The starting design is a 92-residue minibinder that lays two long helices against a largely helical surface of its target, a DUF86 domain-containing protein from Thermosphaera aggregans.

Target sequence: MLDVSEKIISRATDLTNLLMLKYITMLEDLKVYEAEVESSDMSPEDKEATLSMINLLKNIVVKEIYSLAAEGLFNGNNAHEGVTF

Starting design: SAAREARRLLRFFRRRLEDLEGIRELIEELLREIAELAKNANPSELELVAQNYNFVERLDDLLASSIKRLRVRIEELVEEIEERAERRRRRR

Computed backbone of the complex, before any changes:
């Protein structure tokens, strides 16, 4: 039974790490897109509007990362140690 | 145009939300496996199985809430952008 519990915890940890990776990837993709827009030849008006949208979405993704991290689900620690971003 | 870029962002996020739902499916599969183990657990094992079930169920609940919040905020943004585009088409 202890062996089974360790396997369950390991699988849940892997899924938690995968989940955090998906959010981090989402944020990095937005940063790459932001850089593409900044260097583009879009009109100043379209560029400003697009960058505002990207920034709003970055903030939303960051809030979700903080929310998940605050619940102590990430970084593989058994105790609720400090979480930094 | 900004409207075109907004639709591109919506497609990007919809795909990412699908990826997160895929993770939920894996979590739900794990929940079913734990429940099946409970059927064969002796009385001394049942408390540990229940604790593991509750832990994994907590993870699923948090992810479901996160996906819902992301979906709502993205749809609000797209709706606002579409409303602005419609006002511009009606001429100033």
């Amino acid at each position: 039974m202890l062996d089974v519990s360790e396997k369950i915890i390991s699988r849940a940890t892997d899924l938690t790490n995968l989940l955090m990776l998906k959010y981090i990837t989402m944020l990095e993709d937005l940063k790459v897109y932001e850089a593409e827009v900044e260097s583009s030849d879009m009109s100043p008006e379209d560029k400003e509007a697009t960058l505002s949208m990207i920034n709003l979405l970055k903030n939303i993704v960051v809030k979700e990362i903080y929310s998940l991290a605050a619940e102590g689900l990430f970084n593989g620690n058994n105790a609720h140690e400090g979480v930094t971003f | 145009s900004a409207a075109r870029e907004a639709r591109r962002l919506l497609r990007f996020f919809r795909r990412r939300l699908e990826d997160l739902e895929g993770i939920r499916e894996l979590i739900e599969e794990l929940l079913r496996e734990i429940a099946e183990l409970a059927k064969n657990a002796n009385p001394s094992e049942l408390e540990l199985v229940a604790q593991n079930y509750n832990f994994v169920e907590r993870l699923d609940d948090l992810l479901a809430s996160s996906i819902k919040r992301l979906r709502v905020r993205i749809e609000e943004l797209v709706e606002e952008i579409e409303e602005r585009a419609e006002r511009r088409r009606r001429r100033r």

On the binder's first helix, L9, F12 and F13 cover a nonpolar patch formed by the target's M26, L30, Y33, L57 and V61, while R8, R16 and E33 make salt bridges to the target's E36, D29 and R11. The second helix runs from the target's M1 past L19, Y23 and E64 to M53. All structures and binding effects described here come from computation, and none has been measured.

## I23L

The first mutant, I23L, leaves predicted affinity about the same. Isoleucine here touches the target's L18, L19 and K22; leucine keeps L18 and L19 and trades K22 for L15. Either isomer seems able to cover this mostly aliphatic surface, and the starting design remains the running best.

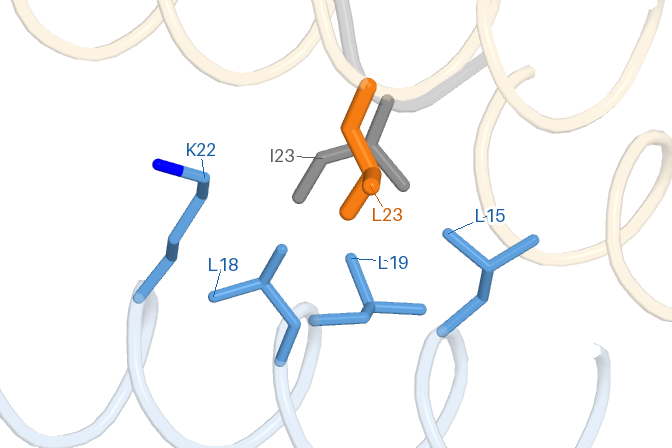
I23L beside target L15, L18, L19 and K22, with the old side chain gray, the new one orange and target residues blue. These views use one predicted model apiece and draw its polar contacts as dashes; the discussion ignores those that don't recur across predictions.

## A6K

With A6K, predicted affinity holds steady. The alanine's methyl group rests against the target's M53, whereas lysine finds no lasting partner. The small contact appears dispensable, and the change is not kept.

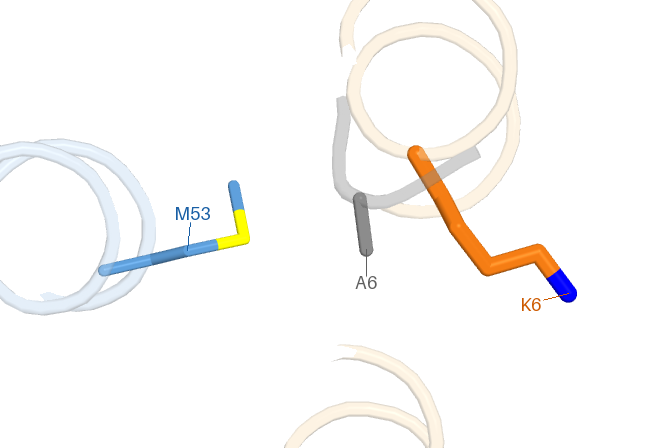
A6K with target M53.

## D19E

D19E makes no appreciable difference to predicted affinity. Aspartate only grazes the target's K22, and the extra methylene of glutamate lets it form a salt bridge. Such a pair may gain little because both charges are already well served by water. The running best keeps D19.

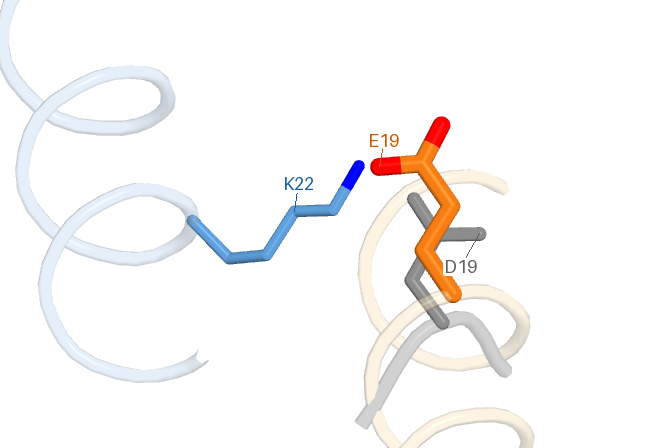
D19E with target K22.

## V49E

Predicted affinity is essentially unchanged by V49E. Valine contacts the target's M1, while glutamate gives that up and merely brushes S5 and I8. Tolerance of a charge suggests an exposed position that contributes little. The change is set aside.

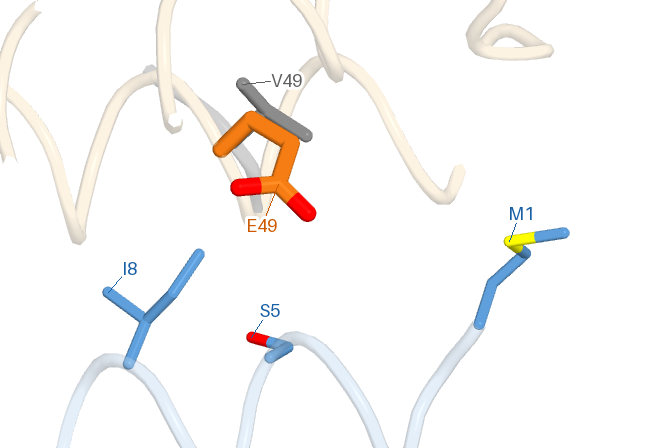
V49E with target M1, S5 and I8.

## L70K

Predicted affinity falls with L70K. Leucine lies against the target's Y23 and E64; lysine leaves Y23 and lies along M26, I60 and E64, without forming a salt bridge. The neighboring binder residues R73 and L77 also lose their contacts with target I60 and L57. A likely cost is bringing a charged amine into largely nonpolar surroundings with no ion pair to compensate. Leucine stays.

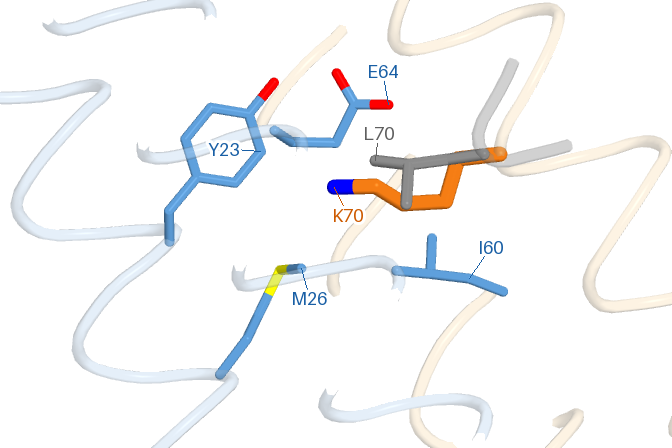
L70K among target Y23, M26, I60 and E64.

## L30D

L30D in the binder leaves predicted affinity level. Leucine touches the target's R11 and A12, whereas aspartate touches R11 and L15 and makes a salt bridge with the arginine. The new ion pair may offset the loss of nonpolar surface, though contacts shift elsewhere too. The change is not carried forward.

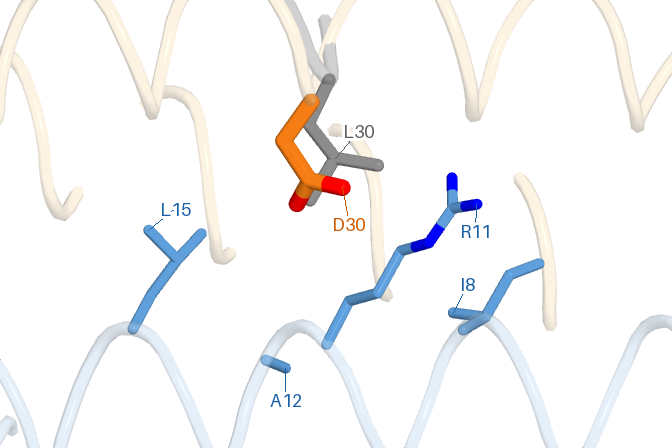
Binder L30D near target I8, R11, A12 and L15.

## I27F

For I27F, predicted affinity stays much as it was. Isoleucine is only just within reach of the target's L15, and phenylalanine settles against both L15 and A12. There is apparently room for a ring, but filling it brings no clear benefit, so I27 remains.

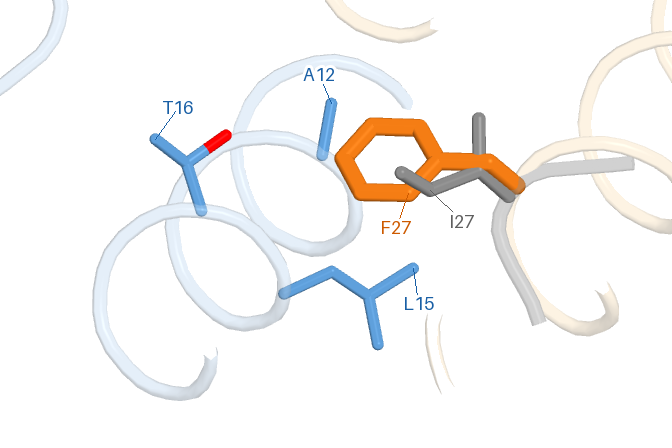
I27F near target A12, L15 and T16.

## V49I

V49I has no evident effect on predicted affinity. The slightly larger isoleucine meets the target's M1 just as valine does. Together with V49E, this suggests that position 49 is fairly indifferent to side-chain chemistry. Valine is retained.

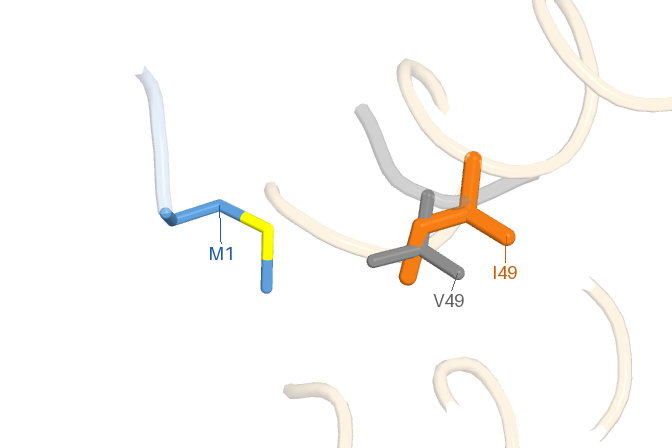
V49I with target M1.

## E33D

Predicted affinity hardly moves with E33D. Both acids make a salt bridge to the target's R11, whose long, flexible side chain can presumably accommodate the shorter partner. The running best keeps glutamate.

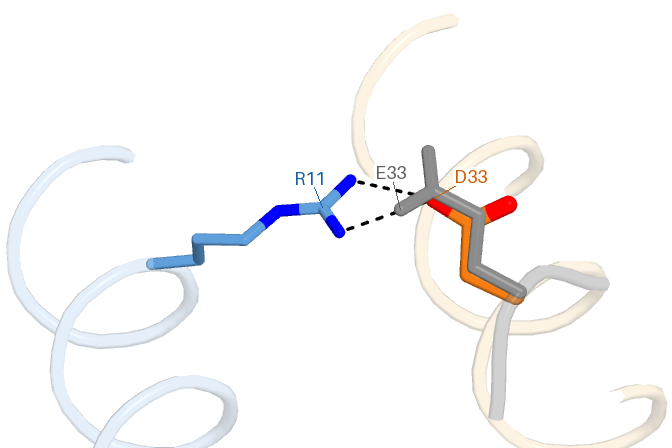
E33D with target R11.

## L62I

The mutant L62I matches the running best in predicted affinity. Isoleucine preserves leucine's contact with the target's E71 and adds the loop residue L73, while binder L70 loses touch with target Y23 and E64. The rearrangement seems to be an even exchange and is not adopted.

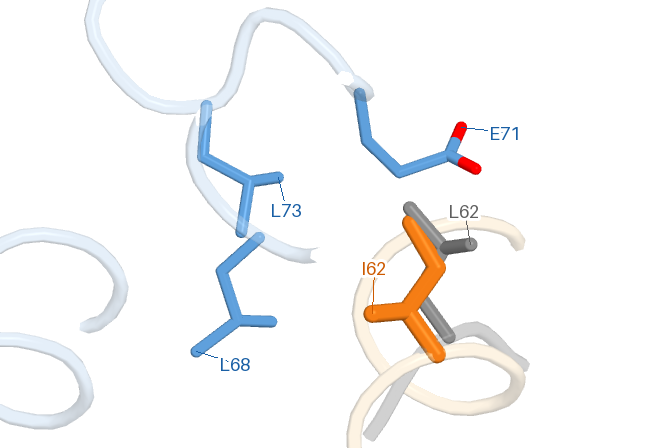
L62I near target L68, E71 and L73.

## S66H

With S66H, predicted affinity falls. Serine's hydroxyl makes hydrogen bonds to both Y23 and E64 of the target. Histidine lies against both but keeps only the bond to E64, and binder contacts with target K22, V61 and E71 disappear as others form. The ring may be too bulky for a site where a small hydroxyl links the two polar groups neatly. Serine stays.

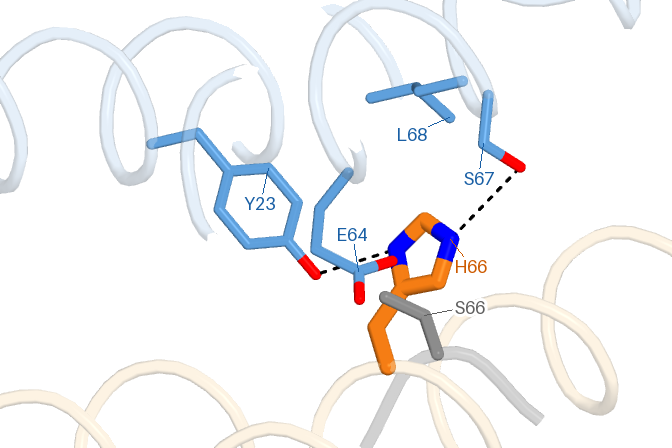
S66H among target Y23, E64, S67 and L68.

## I81F

I81F makes predicted affinity rise. Near the end of the binder's second helix, isoleucine reaches only the target's M53, while phenylalanine spreads over A49, T50 and M53. The small side chains of alanine and threonine probably leave a shallow surface that a flat ring can cover, and methionine is a good partner for aromatics. With no contact changes elsewhere, the gain looks local. This mutant becomes the running best.

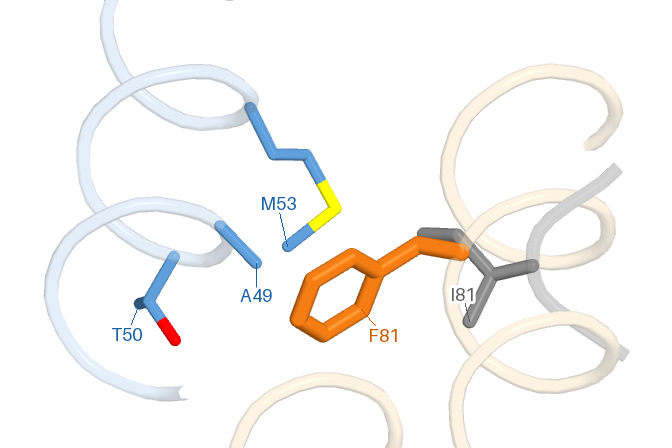
I81F with target A49, T50 and M53.

## L63V

Added to the I81F design, L63V leaves predicted affinity about where it was. Valine touches the target's L19, as leucine does. Leucine's extra carbon thus seems to contribute little, and the change is not kept.

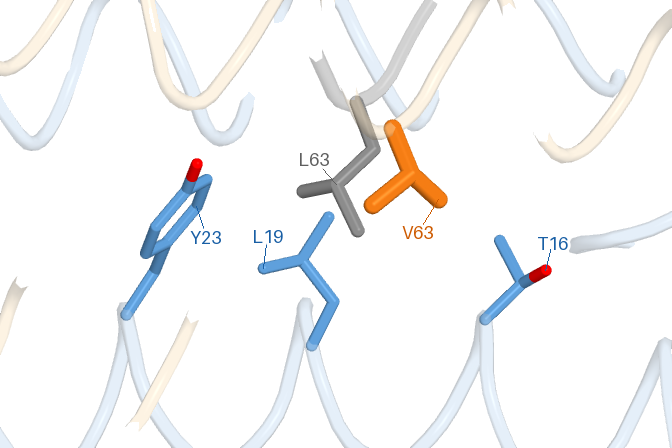
L63V near target T16, L19 and Y23.

## D19E with F81 in place

Made on the new running best, D19E again leaves predicted affinity flat. Once more, glutamate turns a glancing contact with the target's K22 into a salt bridge. The repeat supports the view that this ion pair adds little, and aspartate remains.

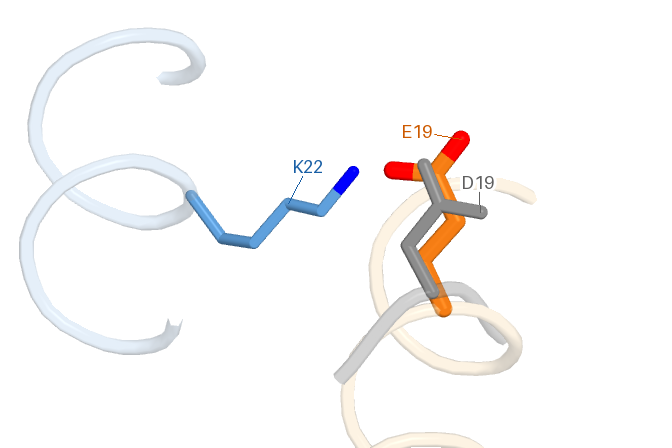
D19E with target K22 in the I81F design.

## L9F

L9F causes predicted affinity to fall. In the running best, leucine sits among the target's Y33, M53 and L57. Phenylalanine keeps Y33 and M53 but loses L57, and nearby binder residues E5 and F12 lose target T50 and M26. The pocket probably suits a branched aliphatic shape, with the rigid ring disturbing the fit around it. Leucine is retained.

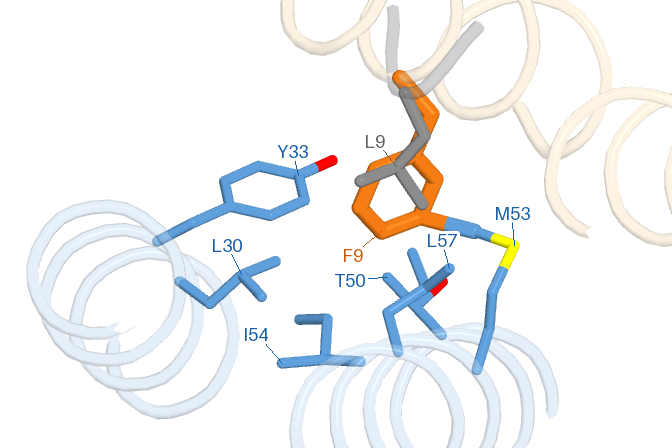
L9F among target L30, Y33, T50, M53, I54 and L57.

## N52A

Predicted affinity is little affected by N52A. Asparagine makes a hydrogen bond to the target's S5, and alanine has no persistent contact. That bond may be worth about as much as the bonds to water it replaces. The running best keeps N52.

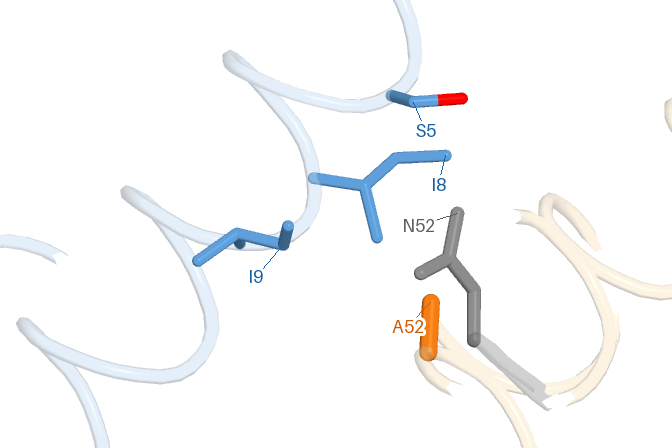
N52A near target S5, I8 and I9.

## L63W

Predicted affinity rises with L63W. Where leucine touches only the target's L19, tryptophan reaches T16, L19, M20, Y23, L68 and L73. The broad indole appears to fill a mostly nonpolar hollow that leucine and valine both leave largely empty, which would also explain why those two are interchangeable. The change is carried forward alongside I81F.

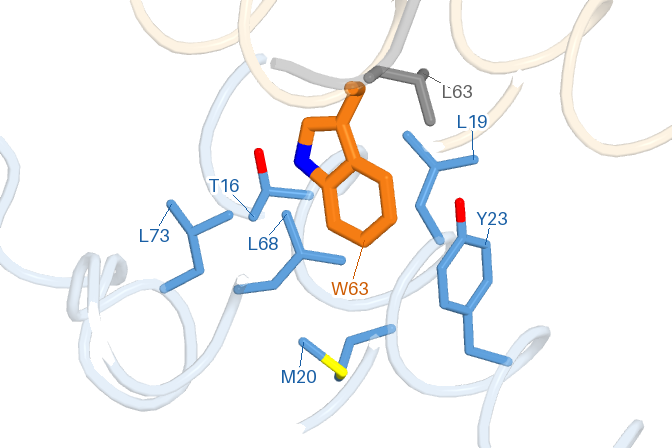
L63W among target T16, L19, M20, Y23, L68 and L73.

## The resulting design

The best design overall is I81F+L63W. Its predicted affinity is far above that of the starting design, and its interface is modelled with confidence.

Final design: SAAREARRLLRFFRRRLEDLEGIRELIEELLREIAELAKNANPSELELVAQNYNFVERLDDLWASSIKRLRVRIEELVEEFEERAERRRRRR

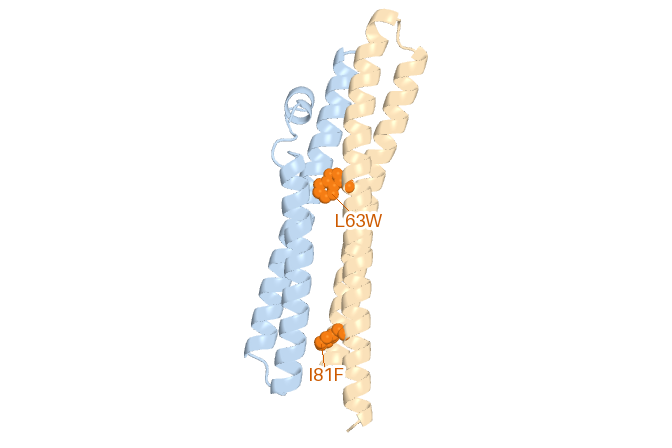
The final complex, with the target pale blue, the binder pale orange and the changed side chains as orange spheres.

## What the target wants

The predictions favor large aromatic side chains where nonpolar target surface is left uncovered: tryptophan at binder position 63, between the target's L19, M20, Y23, L68 and L73, and phenylalanine at 81, over A49 and M53. Elsewhere they favor keeping a close fit, with leucine at binder position 9 against target Y33, M53 and L57, leucine at 70 beside Y23, and a small hydroxyl at 66 linking Y23 and E64. Binder F12 and F13 cover the target's M26 and L30 in both the starting and final designs, though neither is tested by a change.

The changes to avoid, by these predictions, are phenylalanine at 9, histidine at 66 and lysine at 70. Binder positions 6, 19, 23, 27, 30, 33, 49, 52 and 62 tolerate the substitutions tried, and the added salt bridges to target K22 and R11 bring no predicted gain. The modelled gains come from covering more nonpolar surface while preserving the sites that already fit.